The target is a bacteriophage T5 Orf172 DNA-binding domain-containing protein from Gammaproteobacteria.

Target sequence: MVNTAQPTSIADIAYGNVYVMTHSFFSDVIKIGCTPNDPIQHAMTLSANTIGDYTLVFSLQCKNPCNVKKQIRQYLHAKAYVNEFYQVPAEVAERLLKREALRIPMLIDV

Starting minibinder sequence: MSIDEKAENAFKKVKEKPSNPEIKKAQVAIAKILIELSKSKKKKEAKEIYKRYKLKLIELADKDDDDSKDNIDFFDIFFKRYIQ

The two are predicted to dock like this:
């Protein structure tokens, strides 16, 4: 049967990755996102057929990674530069990701 | 060829046969045009091209294709940084 203890169907709230990336054109802006896929492969996919390159700085495998992304967006709202791109140091984003992952149970990954 | 003609040519294949690879090629081509205009200090023209083709890119973005959405966000950052 489906692994949903509640409306956590595999389609949308599946186990995956939340990540921080940089782009070669912008030294002071980071992208925070989520993906069900391997984050290194995701960076390569995002870089394909675009100008410049995305580079993975940090990623964390967790339950409901897109919810983690949304919660971090609320903390960084005043620092949002464009949508999911933020004008903050990558180290700050990394700490926020680690903090939010500890608040959200990682029953599968731990 | 004029900048307007280059921009329209970038979307010619997409109009004929929409597909994710062709949409991505058009996004890259428009980004290159914006860079060229910015380097030539033609910011008014770049702003016009950005507004026109951002709307077209949004119309073409598949909500199931995060890459297209990310490329639109890239245009917004590029506009803020280089076009203003």

All structures and outcomes described here are computed predictions rather than experimental measurements.

The first step makes Asp67Glu/Asn71Asp/Phe78Trp in the binder's fourth helix, where the original residues graze target Thr45 and Leu46, Thr50, and Phe26, respectively. This variant is predicted to engage the target less strongly than the starting design. It has no reliable modelled placement, so the responsible mutation cannot be identified.

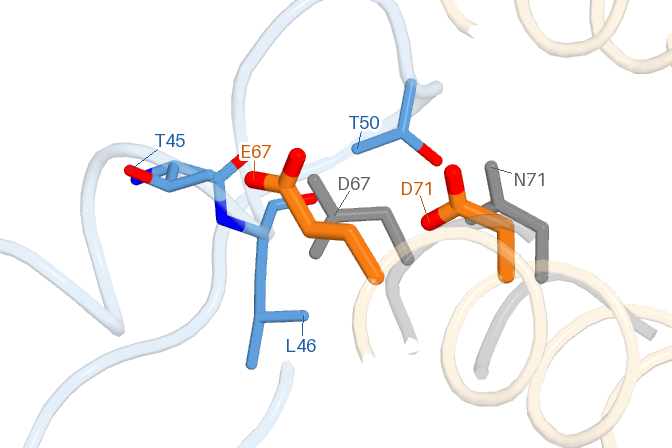
Asp67Glu and Asn71Asp overlaid on the earlier pose near target Thr45, Leu46 and Thr50, with old side chains gray, new ones orange and target residues blue. Throughout, dashed lines are the polar contacts of just the one model drawn; the text counts only contacts that most of the models share.

In Asp70Glu/Lys80Asp/Arg81His, binder Asp70 and Arg81 begin with salt bridges to target Lys31 and Asp28, and Lys80 with a hydrogen bond to the backbone of target Tyr81. Computationally, the variant binds unfavorably compared with the start. Its pose is uncertain, but histidine, shorter and mostly neutral, is plausibly a poor partner for Asp28.

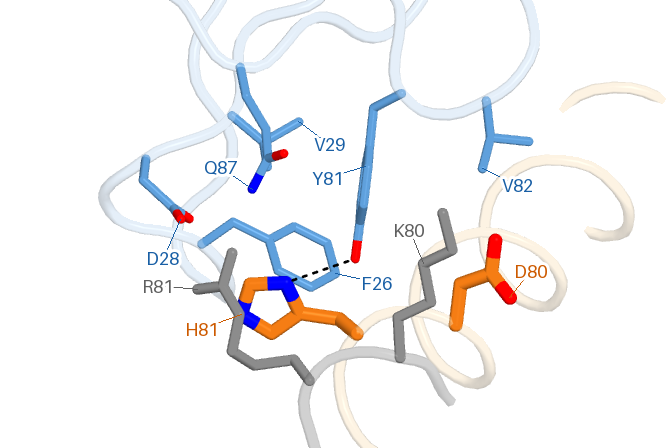
Arg81His and Lys80Asp near target Phe26, Asp28, Tyr81 and Val82.

The binder next receives Asp73Lys/Phe74Trp/Ile77Met. Asp73 hydrogen-bonds to target Asn83, while Phe74 and Ile77 rest on a largely hydrophobic patch that includes target Phe25, Phe26, Ile51 and Phe85. The predicted outcome is a decline in binding. No dependable pose emerges; crowding by the larger side chains is one possible cause.

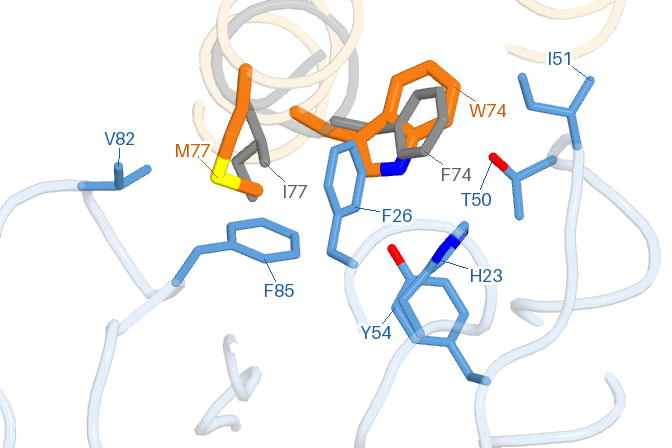
Phe74Trp and Ile77Met among target His23, Phe26, Ile51 and Phe85.

Val28Leu/Lys80Asp alters a second-helix valine lying against target Asn49 and Thr50, together with the lysine beside target Tyr81. In the model, this looks like neither a better nor a worse binder than the start, which is retained. Leu28 makes no lasting contact, Asp80 hydrogen-bonds to Tyr81, and the first helix reaches target Phe25 and Asp53. Lys80 thus appears dispensable.

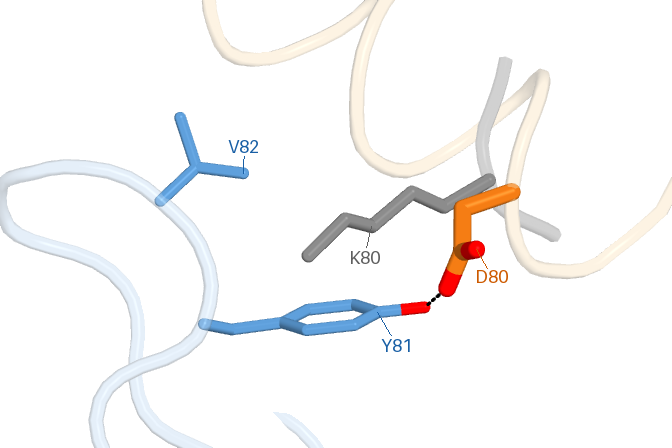
Lys80Asp beside target Tyr81 and Val82.

Asp67Tyr/Asp70Gln/Lys80Tyr replaces the binder residues near target Leu46, Lys31 and Tyr81, respectively. The variant is expected to bind less avidly than the start. Its placement is unresolved, although neutral glutamine could not preserve the salt bridge to Lys31, which may contribute.

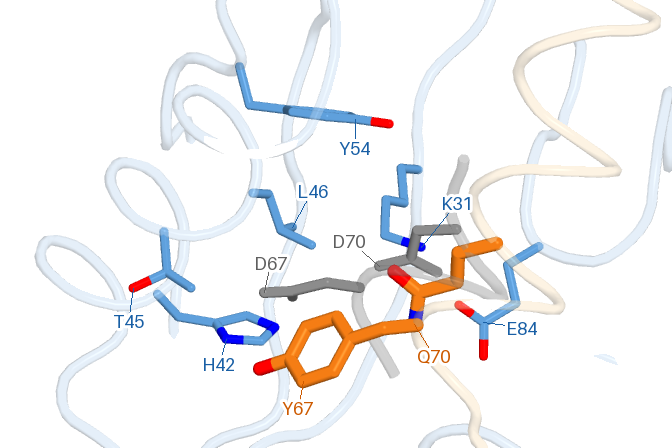
Asp70Gln and Asp67Tyr near target Lys31, Thr45 and Leu46.

Lys24Thr changes a second-helix residue that only brushes target Asn49. The variant is predicted to engage the target less strongly than the start. It yields no trustworthy pose, which so faint an original contact does not explain.

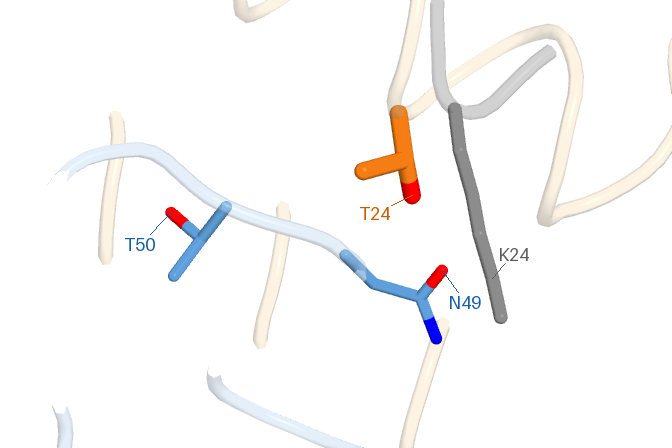
Lys24Thr near target Asn49 and Thr50.

Asp76Phe substitutes a fourth-helix residue that leans on target Val82. Computationally, the variant binds comparably to the start and is not adopted. The ring meets the same valine and nothing new, suggesting that extra hydrophobic surface has little to cover here.

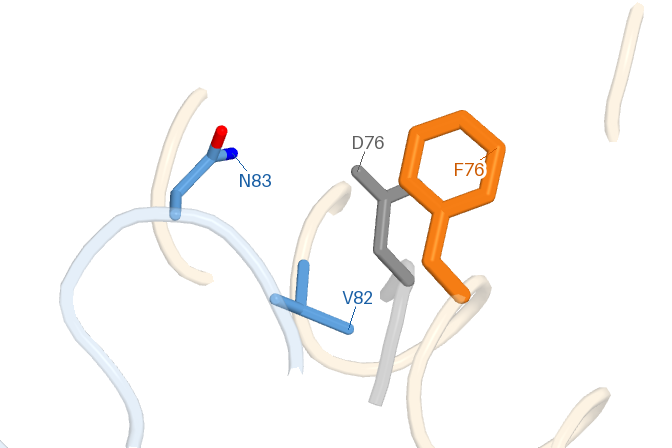
Asp76Phe beside target Val82 and Asn83.

The next step is Asp67Leu/Phe74Val, at the aspartate skirting target Thr45 and Leu46 and the ring contacting target His23, Phe25, Phe26 and Ile51. Predicted binding improves, and this becomes the best design so far. Leu67 settles against Thr45, Leu46 and Asn49, Val74 trades Phe25 for Phe85, and binder Lys24 gains hydrogen bonds to the target backbone at Ser47 and Thr50. Leucine may suit the surface around Leu46 better than a carboxylate does, though neither mutation is tested alone.

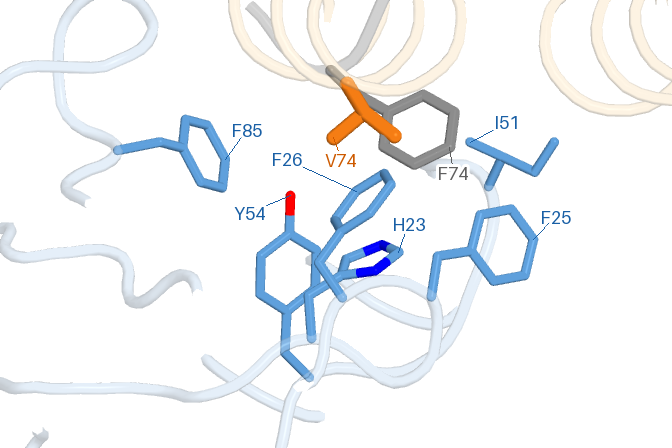
Phe74Val among target His23, Phe25, Phe26, Ile51 and Phe85.

Asp64Asn removes a charge from a binder loop residue with no persistent target contact. In the model, it looks like neither a better nor a worse binder than the best design so far, and it is set aside. Asn64 also stays free of the target, consistent with a peripheral position.

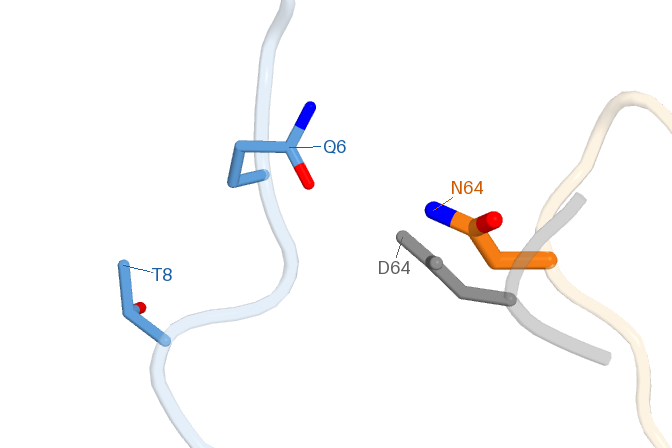
Asp64Asn with target Gln6 and Thr8.

Pro21Glu/Asp64Glu pairs the same loop position with a second-helix proline at the fringe of target Asn49. The variant is expected to bind less avidly than the best design so far. Neither glutamate finds a partner, and binder Asn20 and Lys24 lose contact with target Asn49 and Ile51, respectively. The proline may help shape the start of its helix.

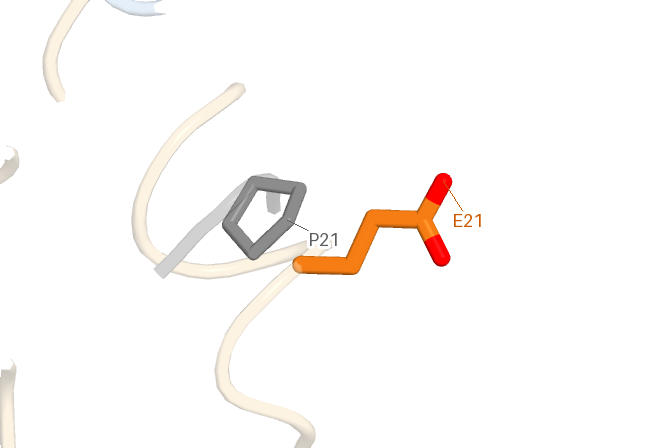
Pro21Glu, with the old binder overlaid on the new pose and no target residue close enough to draw.

In Phe78Asn/Arg81Asp, the binder gives up a ring that grazes target Phe26 and the arginine paired with target Asp28. The variant is predicted to engage the target far less strongly than the best design so far. No credible pose is found. Placing an acid opposite Asp28 probably turns attraction into repulsion, though losing the ring may also matter.

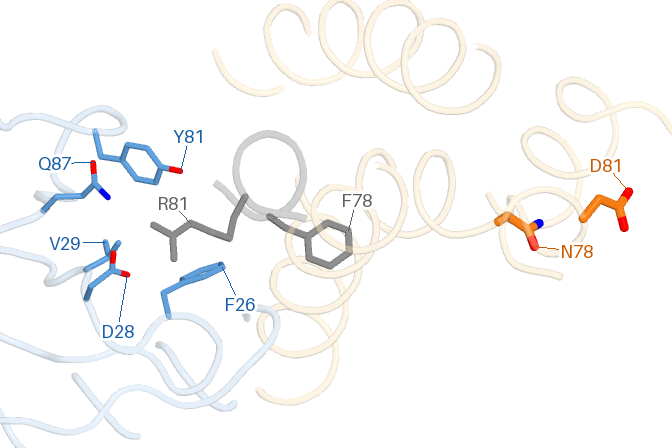
Arg81Asp and Phe78Asn overlaid on the earlier pose near target Phe26 and Asp28.

Val74Leu enlarges the binder side chain surrounded by target His23, Phe26, Ile51 and Phe85. Computationally, the variant binds comparably to the best design so far, so valine stays. Leucine keeps these neighbors except Phe26, suggesting that the site accepts either aliphatic residue.

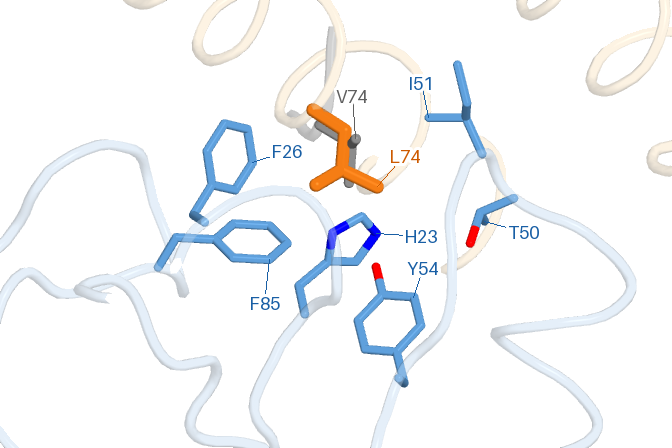
Val74Leu among target His23, Phe26, Ile51 and Phe85.

Asp64Glu/Leu67Arg/Phe78Tyr changes the binder's free loop residue, the leucine against target Thr45, Leu46 and Asn49, and the ring near target Phe26. The predicted outcome is a decline in binding. Tyr78 rests on Phe26 and Glu64 remains unengaged, while Arg67 retains only Leu46. Losing the leucine's fit is a plausible, unisolated cause.

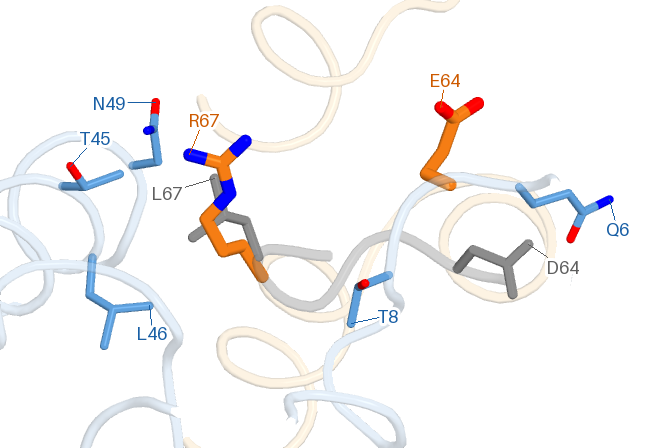
Leu67Arg and Asp64Glu with target Gln6, Thr8, Thr45, Leu46 and Asn49.

Pro21Asp/Asn71Tyr concerns the proline near target Asn49 and an asparagine that hydrogen-bonds to that residue's backbone and touches target Thr50. In the model, it looks like a worse binder than the best design so far. Tyr71 preserves both interactions, but Asp21 makes none, and binder Val28 and Val74 lose target Ile51 and Phe85, respectively. Either the bulky ring or the missing proline could disturb the fit.

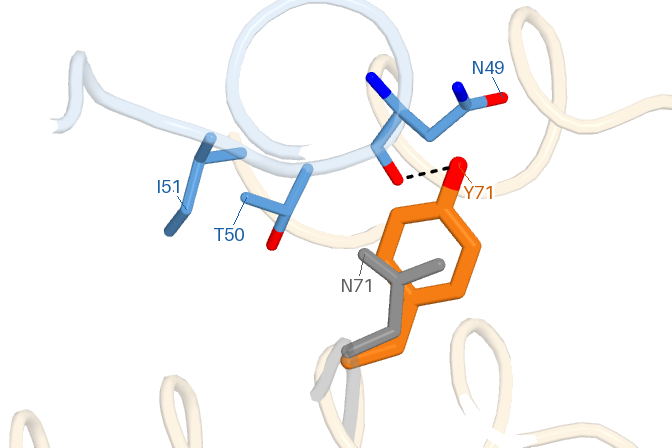
Asn71Tyr beside target Asn49, Thr50 and Ile51.

The following step is Phe11Tyr/Asp73Thr/Ile77Leu. Binder Phe11, in the first helix, has no stable target contact; Asp73 hydrogen-bonds to target Asn83 beside Val82 and Phe85; and Ile77 touches target Phe26, Tyr81, Val82 and Phe85. The variant is expected to bind far more avidly and becomes the best design so far.

The pose shifts, with Thr73 against Val82 and Phe85, Leu77 against Phe26 and Phe85, and Tyr11 still unengaged. Binder Lys24 loses its hydrogen bonds to the target backbone, but Lys6 and Ala10 reach target Phe25, and Ala10 also meets Ile51. Removing a charge beside the hydrophobic patch and recruiting the first helix may explain the gain, which cannot be assigned to any one mutation.

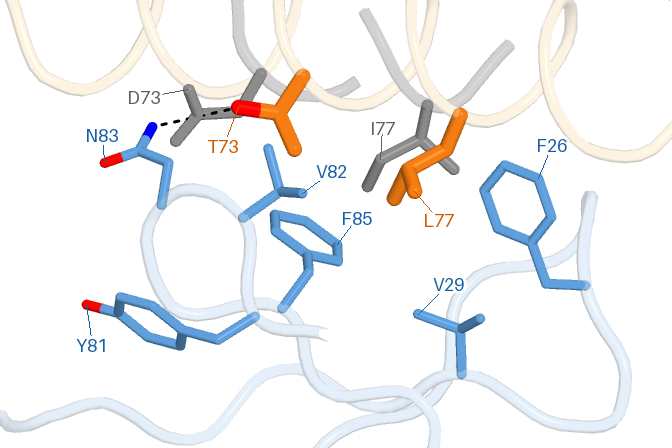
Ile77Leu and Asp73Thr near target Phe26, Val82, Asn83 and Phe85.

Lys13Leu replaces a first-helix lysine that forms a salt bridge with target Asp53. The variant is predicted to engage the target far less strongly than the best design so far. Leu13 makes no steady contact, and binder Lys6, Ala10 and Lys17 lose interactions with target Phe25, Ile51 and Thr50, respectively. The salt bridge therefore seems to anchor this helix.

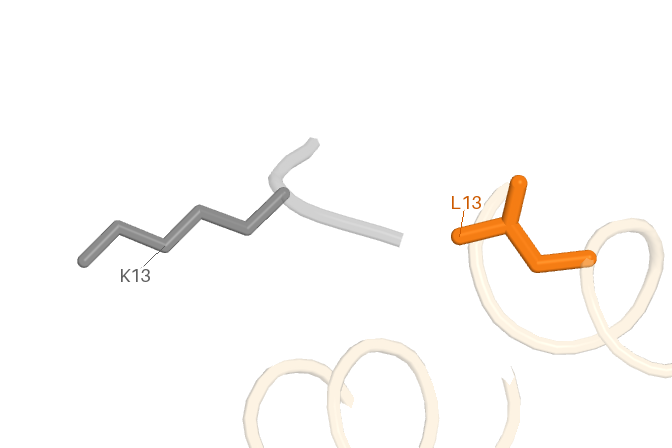
Lys13Leu, with the old binder overlaid on the new pose and no target residue close enough to draw.

Asp66Glu lengthens a fourth-helix side chain that only skims target Ile10. Computationally, the variant binds favorably compared with the best design so far, and it is kept. Glu66 forms a salt bridge with target Lys31, hydrogen-bonds to Tyr19 and His42, and touches Leu46. The extra methylene probably brings these partners within reach, outweighing the nearby like charge of target Glu84.

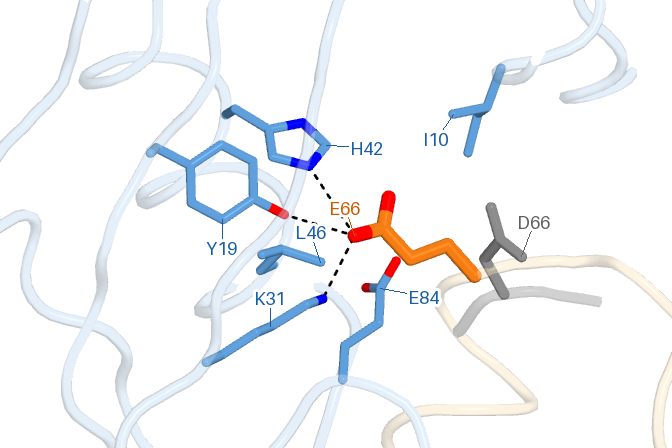
Asp66Glu among target Tyr19, Lys31, His42, Leu46 and Glu84.

The best design overall carries Phe11Tyr/Asp66Glu/Asp67Leu/Asp73Thr/Phe74Val/Ile77Leu. It is predicted to bind far better than the start, with a confidently modelled interface.

Final sequence: MSIDEKAENAYKKVKEKPSNPEIKKAQVAIAKILIELSKSKKKKEAKEIYKRYKLKLIELADKDDELSKDNITVFDLFFKRYIQ

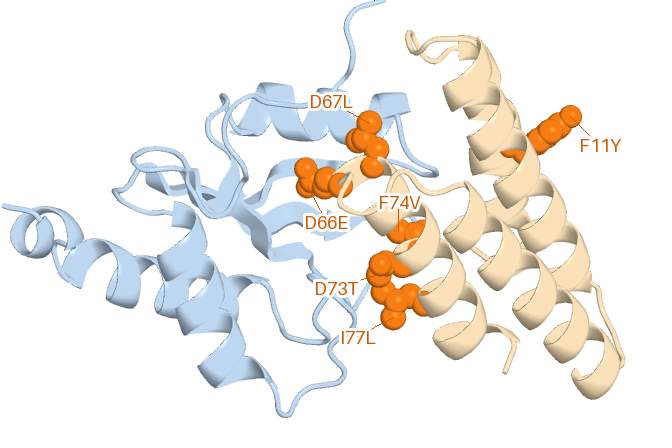
The final complex, with the target pale blue, the binder pale orange and side chains that differ from the start as orange spheres.

For this target, the predictions favor a binder that covers Phe25, Phe26, Ile51 and Phe85 with moderately sized side chains: valine or leucine at binder position 74, leucine at 77 and threonine at 73, supported by Ala10 and Phe78. Leucine is also favored at 67, finally lying against target Asn49 and Thr50. Around this core they favor complementary charges, with binder Lys13 opposite target Asp53, Arg81 opposite Asp28, and Glu66 and Asp70 at Lys31. Single mutations most directly support the lysine at 13 and the longer acid at 66, whereas Asp64Asn and Asp76Phe bring no predicted benefit. The models argue against removing the charge at 13 and, less firmly because the mutations came in groups, against replacing Asp70 or Arg81, exchanging Pro21 for an acid, or introducing tryptophan at 74 or a charged or aromatic residue at 67.